# Fitting an antibody to ribosome-binding factor A

Ribosome-binding factor A is a bacterial protein that helps the small ribosomal subunit mature. Our target comes from a Gemmatimonadota bacterium, and the site is a mostly helical surface where charged side chains mingle with hydrophobic patches.

Target sequence: MPHRYRRADRVDALLKQEIARVMREEVKDPRVGFATVMDVASSPDLRHARIYVSVMGTETEKEETLSALRSASGFVRARVGEEITLKHLPELHFELDRSLEKAARIDAILGGRRTPDPSEE

The starting binder is an antibody Fv: VH: QVQLVESGGGVVQPGRSLRLSCAASGFTFSDYLMHWVRQAPGKGLEWVAVMTPSGRRSDYVDSVKGRFTISRDNSKNTLYLQMNRLRAEDTAVYYCARFERRKSDYSGDYEDLGLGVWGQGTTVTVSS VL: DIQMTQSPSSLSASVGDRVTITCRASQGINNNLGWYQQKPGKAPKRLIYAASNLQSGVPSRFSGSGSGTEFTLTISSVQPEDFVTYYCLQHLMTPYTFGGGTKVEIK

The two are predicted to dock like this:
Amino acid sequence: MPHRYRRADRVDALLKQEIARVMREEVKDPRVGFATVMDVASSPDLRHARIYVSVMGTETEKEETLSALRSASGFVRARVGEEITLKHLPELHFELDRSLEKAARIDAILGGRRTPDPSEE
Amino acid sequence: QVQLVESGGGVVQPGRSLRLSCAASGFTFSDYLMHWVRQAPGKGLEWVAVMTPSGRRSDYVDSVKGRFTISRDNSKNTLYLQMNRLRAEDTAVYYCARFERRKSDYSGDYEDLGLGVWGQGTTVTVSS
Amino acid sequence: DIQMTQSPSSLSASVGDRVTITCRASQGINNNLGWYQQKPGKAPKRLIYAASNLQSGVPSRFSGSGSGTEFTLTISSVQPEDFVTYYCLQHLMTPYTFGGGTKVEIK
């Protein structure tokens, strides 16, 4: 197995840890509610990273949180860069993680119930 | 047009309470973060508090935490500031301000633009 | 908390002079900075948003520059109505903080 595949996994784990810390301790914005970093997926060249965040709340509150994190992305990136030594620190792109919602739908289908989609014929 | 109108200011003794209102018109009030900013006589501007669009989250400058409560009623398009245990240093003109942000047509991301719409202010004097 | 250091606190200028006002943030705020003008007895009026964008209806003699921690408001040729007070505001995180203000006075 090439070392660079394992190296990318280690970078994503370091980013996840530090981004979560900065969000919790240093991003002071009332729009940021109960938000959890679920996953980090950096590009192969490490110029970009997608940060998947799970947010508790209404859809309006989720949008408020995402807007705040996107507004603070440069600040978060700068603070992460003070703690992590990388040749290039990626630009951060925050996105909603809906994996818990998707998993619940898959479980419902596998549990023997299928809810009809309004768009189905 | 977009308009913010503060009311409820007055002269009160230290230790008393006062409630400020900010009536909003000309925009969808429930979409916006709303703020209070104050200015003591002859002094600079000081941010006081923010309330989220849903009315569920807020934050304050340290000097007013535990004494002031920001709230909103989206059905009445009104922002409030309940001020308890008032002190002489709370003497100021209080402004209501709308936080602005813009959705990018390209990415759908929001960019924060800051406090763009201000009311005329209402004066609070705390004097013995 | 992010502190905003605005300088000078006052300055004297003649009509037609170039005026430069600076704000320094205690930590990086990217472009989360606005410039405001306040005439006596009036509410603040936004001149510049996102550090460098001119607010609609504001004369083109006003410009903003900078990012991160160092920001500048420039009035290229001061007019009689510009002898008032100016503030910067950071809005990256609460508490939002204003600079101490700059009073521009006629010489």
């Amino acid at each position: 197995m090439p070392h660079r595949y394992r190296r990318a996994d280690r970078v994503d784990a370091l980013l996840k840890q530090e981004i979560a810390r900065v969000m919790r301790e240093e991003v002071k914005d009332p729009r940021v509610g109960f938000a959890t970093v679920m996953d980090v997926a950096s590009s192969p060249d490490l110029r970009h990273a997608r940060i998947y965040v799970s947010v508790m709340g209404t859809e309006t509150e989720k949008e408020e949180t995402l807007s705040a994190l996107r507004s603070a992305s440069g600040f978060v990136r700068a603070r992460v860069g003070e703690e992590i030594t990388l040749k290039h620190l990626p630009e951060l792109h925050f996105e909603l993680d809906r994996s818990l919602e998707k998993a619940a739908r898959i479980d419902a289908i596998l549990g023997g119930r299928r809810t009809p989609d309004p768009s189905e014929e | 047009q977009v308009q913010l109108v503060e009311s409820g200011g007055g002269v009160v003794q230290p230790g008393r309470s006062l409630r400020l209102s900010c009536a909003a018109s000309g925009f969808t009030f429930s979409d916006y973060l709303m703020h209070w900013v104050r200015q003591a006589p002859g002094k600079g501007l000081e941010w006081v508090a923010v309330m989220t669009p849903s009315g569920r989250r807020s934050d304050y400058v340290d000097s007013v935490k535990g004494r002031f409560t920001i709230s909103r009623d989206n059905s009445k398009n009104t922002l409030y500031l309940q001020m308890n245990r008032l002190r002489a240093e709370d003497t100021a003109v209080y402004y209501c301000a709308r936080f602005e942000r813009r959705k990018s047509d390209y990415s759908g991301d929001y960019e924060d633009l800051g406090l763009g719409v201000w009311g005329q202010g209402t004066t609070v004097t705390v004097s013995s | 908390d992010i502190q905003m250091t605005q300088s000078p606190s006052s300055l004297s200028a003649s009509v037609g002079d170039r005026v430069t006002i600076t704000c320094r943030a205690s930590q990086g705020i990217n472009n989360n900075l606005g410039w405001y003008q306040q005439k006596p007895g009036k509410a603040p009026k936004r001149l510049i948003y996102a550090a460098s964008n001119l607010q609609s209806g504001v004369p083109s003699r006003f410009s903003g520059s900078g990012s991160g921690t160092e920001f500048t408001l420039t009035i290229s040729s001061v007019q009689p109505e510009d002898f008032v007070t100016y503030y910067c505001l950071q809005h990256l995180m609460t508490p939002y903080t204003f600079g101490g203000g700059t009073k521009v006075e006629i010489k």

Residues are numbered sequentially along each chain. All structures and outcomes here are computed predictions that no experiment has checked.

At the start, the heavy chain reaches target Pro30, Arg31 and the helix running from Glu61 to Ser71. The light chain meets target Lys28, Ala72 and Phe75. Each trial mutates the best design so far, called the template, and is compared with it.

## 1. Heavy Leu33

With glutamate in place of heavy Leu33, predicted affinity decreases sharply. The leucine rests against target Arg31, whereas the variant has no reliable placement on the target. Glutamate might seem a natural partner for arginine, but arginine also has a hydrocarbon stem, and nonpolar packing may matter more here.

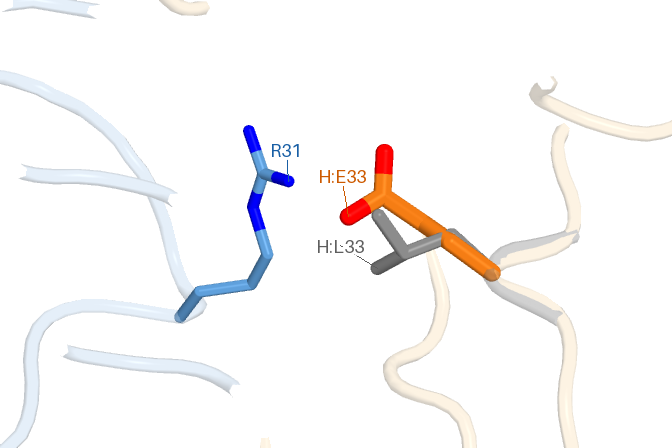
Glutamate (orange) in place of heavy Leu33 (gray) is overlaid on the template's pose beside target Arg31 (blue). Only one of the repeated predictions is pictured each time, with dashes for its possible hydrogen bonds; the text follows the consensus of the predictions, so the two can differ.

## 2. Light Leu92

Tyrosine in place of light Leu92 is computed to be highly unfavorable. Leucine sits against target Ala72 and Phe75, a hydrophobic patch. With tyrosine, the binding arrangement becomes uncertain, possibly because the larger, rigid ring does not fit.

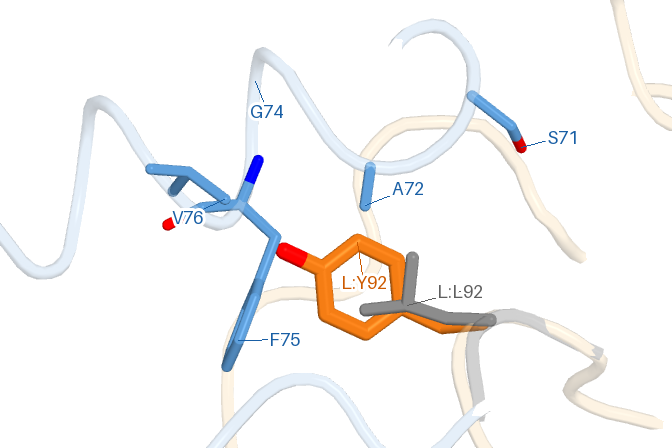
Tyrosine in place of light Leu92 is overlaid on the template's pose near target Ala72, Gly74 and Phe75.

## 3. Light Leu92 again

The design with aspartate in place of light Leu92 is expected to be a much weaker binder. No dependable complex emerges. Aspartate is close to leucine in size, so the likelier problem is burying a charge against target Ala72 and Phe75.

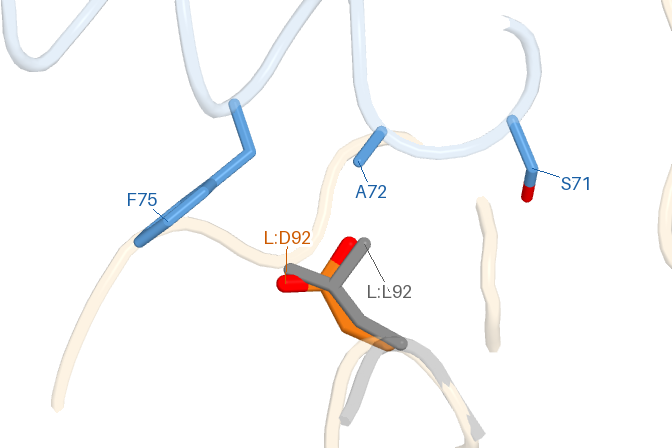
Aspartate in place of light Leu92 is overlaid on the template's pose near target Ser71, Ala72 and Phe75.

## 4. Heavy Thr52, Ser58 and Asp109

The heavy chain takes serine in place of Thr52, threonine in place of Ser58 and asparagine in place of Asp109. The modelled interface deteriorates severely.

In the template, heavy Thr52 leans on target Pro30, heavy Ser58 grazes it, and heavy Asp109 forms a salt bridge with target Arg70. Each mutation looks conservative, but together they leave the pose unresolved, and none can be blamed individually.

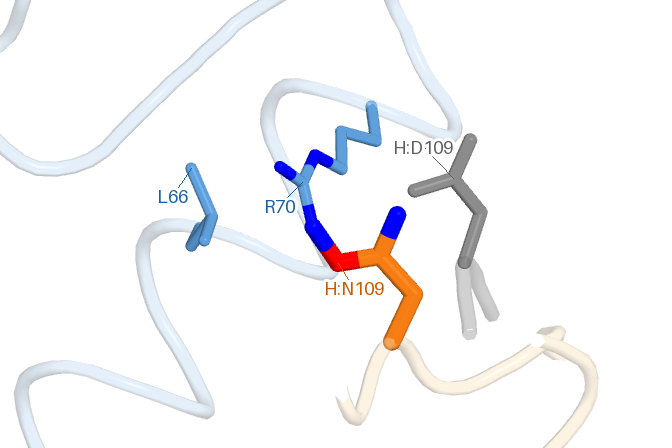
Asparagine in place of heavy Asp109 appears with target Leu66 and Arg70.

## 5. Heavy Tyr110

With leucine in place of heavy Tyr110, predicted affinity is far lower. The tyrosine lies against target Glu63 and Ser67, while the variant cannot be placed with confidence. The aromatic ring may matter for those contacts or for the shape of its own loop, CDR-H3.

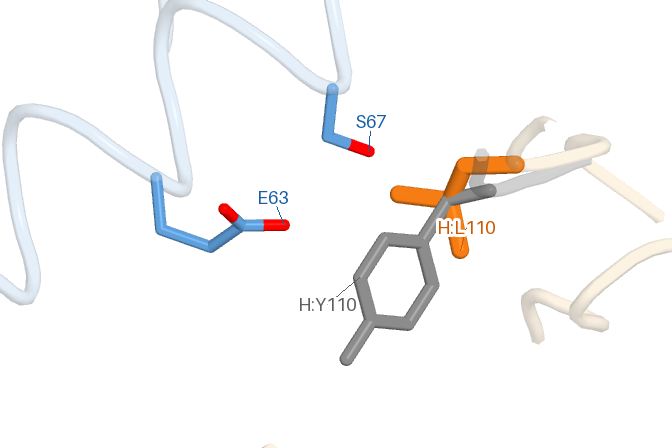
Leucine in place of heavy Tyr110 is overlaid on the template's pose near target Glu63 and Ser67.

## 6. Heavy Ser107

Threonine goes in place of heavy Ser107, and predicted affinity increases. Neither side chain holds a lasting contact with the target, but nearby heavy Tyr110 gains a hydrogen bond to target Glu63. Threonine's branched side chain may steady CDR-H3 and so help indirectly. This variant becomes the template.

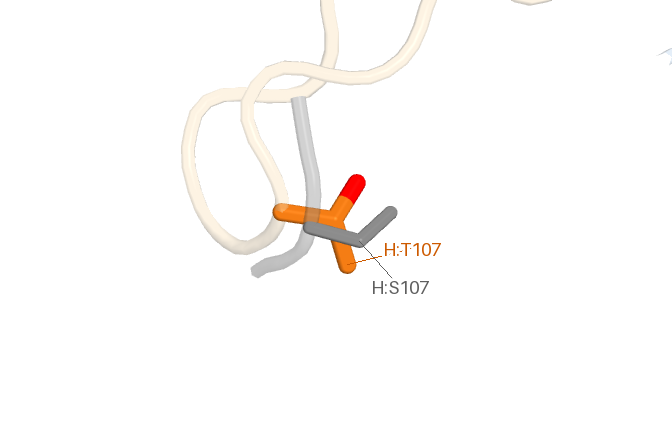
Threonine in place of heavy Ser107 is shown with no target residue close enough to draw.

## 7. Heavy Asp112

Tyrosine in place of heavy Asp112 is computed to be strongly unfavorable. Despite lying near the like charge of target Asp29, the aspartate forms a salt bridge with target Arg31 and hydrogen bonds with target Ser67 and Ser71. The variant yields no trustworthy pose, suggesting that a bulky, neutral ring cannot sustain this polar network.

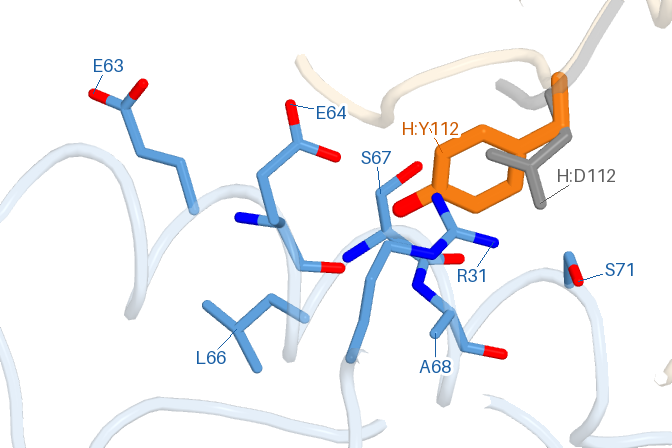
Tyrosine in place of heavy Asp112 is overlaid on the template's pose among target Arg31, Ser67, Ala68 and Ser71.

## 8. Heavy Arg101

Lysine in place of heavy Arg101 leaves predicted affinity about the same. In the current template, the arginine forms salt bridges with target Glu63 and Glu64, and lysine keeps only the latter. Heavy Tyr110 trades its bond to target Glu63 and its packing against target Ser67 for a backbone hydrogen bond to that serine. Either positive side chain seems adequate, and the template keeps arginine.

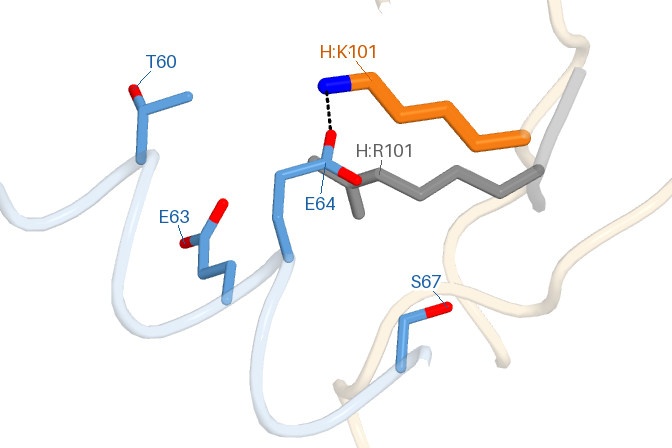
Lysine in place of heavy Arg101 appears with target Thr60, Glu63, Glu64 and Ser67.

## 9. Heavy Asp109

With arginine in place of heavy Asp109, predicted affinity is essentially unchanged. The salt bridge to target Arg70 gives way to a meeting of like charges, though the side chains still pack together. Light Asn32 gains a hydrogen bond to target Ser71, while heavy Arg101 and Tyr110 lose their polar links to target Glu63, and that tyrosine leaves target Ser67.

The bridge to target Arg70 thus appears dispensable. The mutation is not carried forward from this trial.

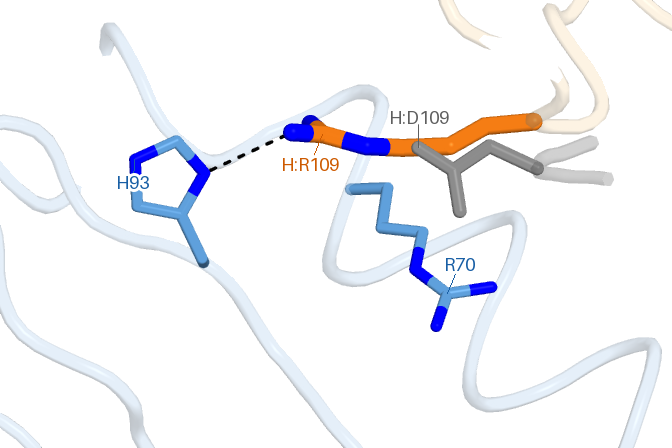
Arginine in place of heavy Asp109 appears with target Arg70 and His93.

## 10. Heavy Arg57 and Ser58, light Met93

This trial combines aspartate in place of heavy Arg57, asparagine in place of heavy Ser58 and tryptophan in place of light Met93. The result is expected to be a far weaker binder.

In the template, heavy Arg57 hydrogen-bonds to the backbone of target Pro30 and lies across target Pro30, Gly33 and Phe34. Heavy Ser58 makes only glancing contact, and light Met93 nestles against target Lys28 and Phe75. The variant's pose is undetermined. The charge reversal and the bulky tryptophan are plausible causes, but the effects cannot be separated.

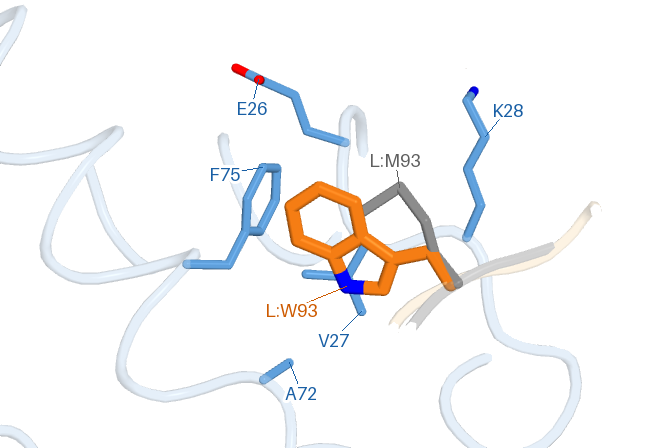
Tryptophan in place of light Met93 is overlaid on the template's pose near target Glu26, Lys28 and Phe75.

## 11. Heavy Asp112 again

With histidine in place of heavy Asp112, predicted affinity decreases steeply. Histidine hydrogen-bonds to target Arg31 and Ser67 and touches target Ala68, but lacks aspartate's salt bridge and its hold on target Ser71. Light Asn32 picks up a bond to that serine, while heavy Arg101 loses its bridge to target Glu63. Together with the tyrosine result, this suggests that the position needs a compact negative charge.

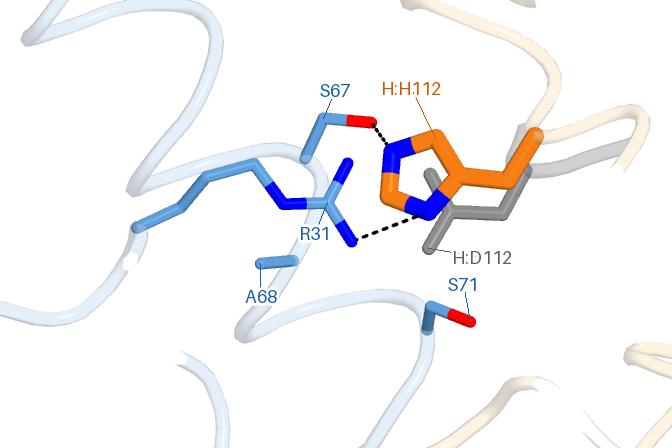
Histidine in place of heavy Asp112 appears with target Arg31, Ser67, Ala68 and Ser71.

## 12. Heavy Pro53, Arg101 and Tyr106

The heavy chain receives glycine in place of Pro53, valine in place of Arg101 and serine in place of Tyr106. Predicted affinity is lower.

Where proline only skims target Glu64, glycine bonds to it through the backbone, and heavy Ser54 and Arg56 gain packing against target Glu61. Valine, however, gives up the salt bridges to target Glu63 and Glu64 and merely brushes target Arg31 and Ser67. Heavy position 106 has no stable contact either way. The lost charge may outweigh the gains, though this trial does not isolate it.

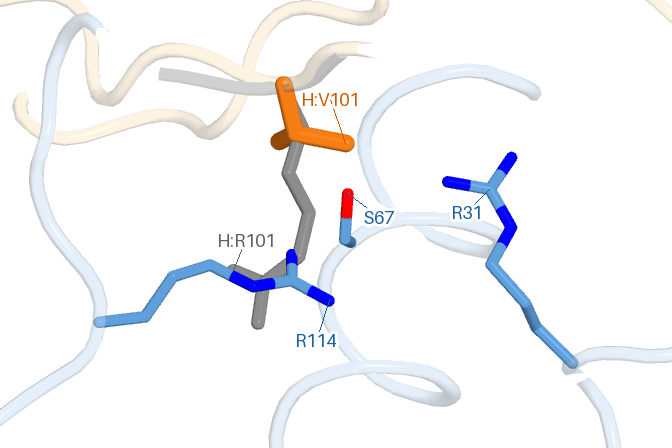
Valine in place of heavy Arg101 appears with target Arg31, Ser67 and Arg114, with the template overlaid on the new pose.

## 13. Heavy Asp31, Leu33 and Arg57

Here the heavy chain carries glutamate in place of Asp31, tyrosine in place of Leu33 and glycine in place of Arg57. The modelled interface deteriorates greatly.

In the template, heavy Asp31 hardly reaches target Glu64, while heavy Leu33 fits against target Arg31 and Glu64. The variant finds no convincing orientation. Tyrosine could crowd leucine's spot, and glycine has no side chain to replace arginine's around target Pro30, but the cause remains open.

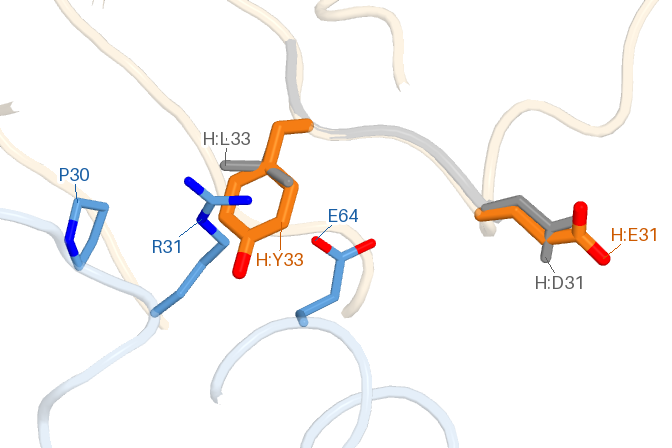
Tyrosine in place of heavy Leu33 and glutamate in place of heavy Asp31 are overlaid on the template's pose near target Pro30, Arg31 and Glu64.

## 14. Heavy Asp109 and Leu113, light Asn30

With arginine in place of heavy Asp109, valine in place of heavy Leu113 and serine in place of light Asn30, the modelled interface improves.

Heavy Arg109 gives up aspartate's bridge to target Arg70, still packs against it, and forms a new bridge with target Glu95. Heavy position 113 has no persistent contact before or after. Light Ser30, like the asparagine, grazes target Ser71 and Gly74, and now target Phe75 too.

Elsewhere, heavy Arg56 gains packing against target Phe34 and a hydrogen bond to the backbone of target Met56. Heavy Arg101 settles against target Ser67, while heavy Tyr110 loses its target contacts. Since heavy Arg109 alone is neutral, the gain seems to depend on its companions or on the combination. All three mutations are kept.

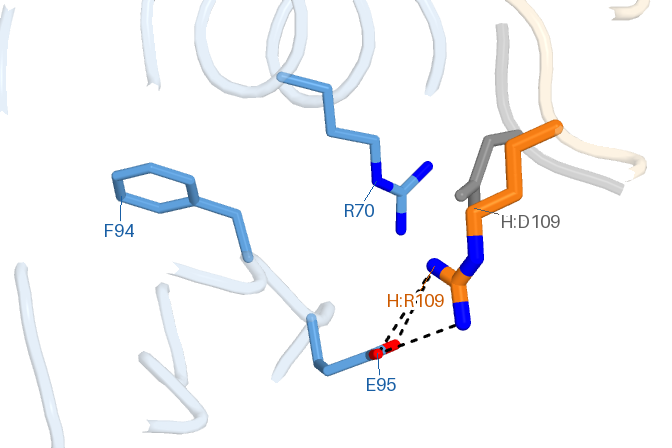
Arginine in place of heavy Asp109 appears with target Arg70, Phe94 and Glu95.

## What this target wants

The best design comes from trial 14 and carries heavy Thr107, Arg109 and Val113 with light Ser30. It is expected to be a much stronger binder than the starting antibody.

Final sequence: VH: QVQLVESGGGVVQPGRSLRLSCAASGFTFSDYLMHWVRQAPGKGLEWVAVMTPSGRRSDYVDSVKGRFTISRDNSKNTLYLQMNRLRAEDTAVYYCARFERRKSDYTGRYEDVGLGVWGQGTTVTVSS VL: DIQMTQSPSSLSASVGDRVTITCRASQGISNNLGWYQQKPGKAPKRLIYAASNLQSGVPSRFSGSGSGTEFTLTISSVQPEDFVTYYCLQHLMTPYTFGGGTKVEIK

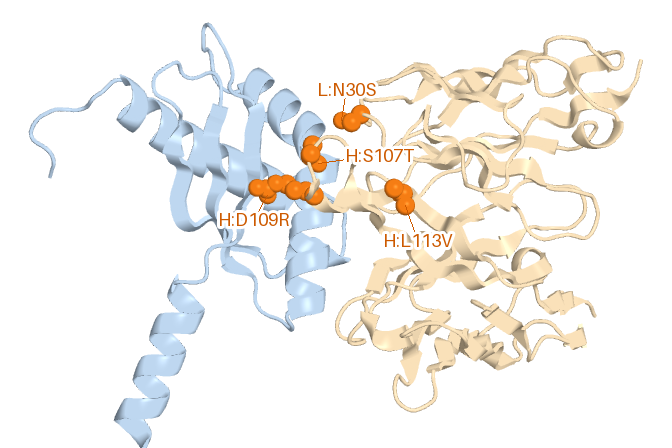
The final complex shows the target in pale blue, the binder in pale orange and the mutated side chains as orange spheres.

The predictions favor a small acid at heavy 112, facing target Arg31, Ser67 and Ser71. They also favor medium-sized hydrophobic side chains at heavy 33, against target Arg31, and at light 92, against target Ala72 and Phe75. At heavy 101, either arginine or lysine suits target Glu64.

Heavy Arg57 and light Met93 look worth keeping, though they are only mutated in groups. Tyrosine is preferred to leucine at heavy 110 in the starting design, even though its contacts later fade. Heavy Arg56 and light Thr94 supply hydrogen bonds to the target's backbone but remain untested.

The predictions argue against acids at heavy 33 or light 92, and against aromatic rings at light 92 or heavy 112. They leave more freedom around the edges, where heavy 109 accepts either charge and threonine at heavy 107 helps without any steady contact of its own.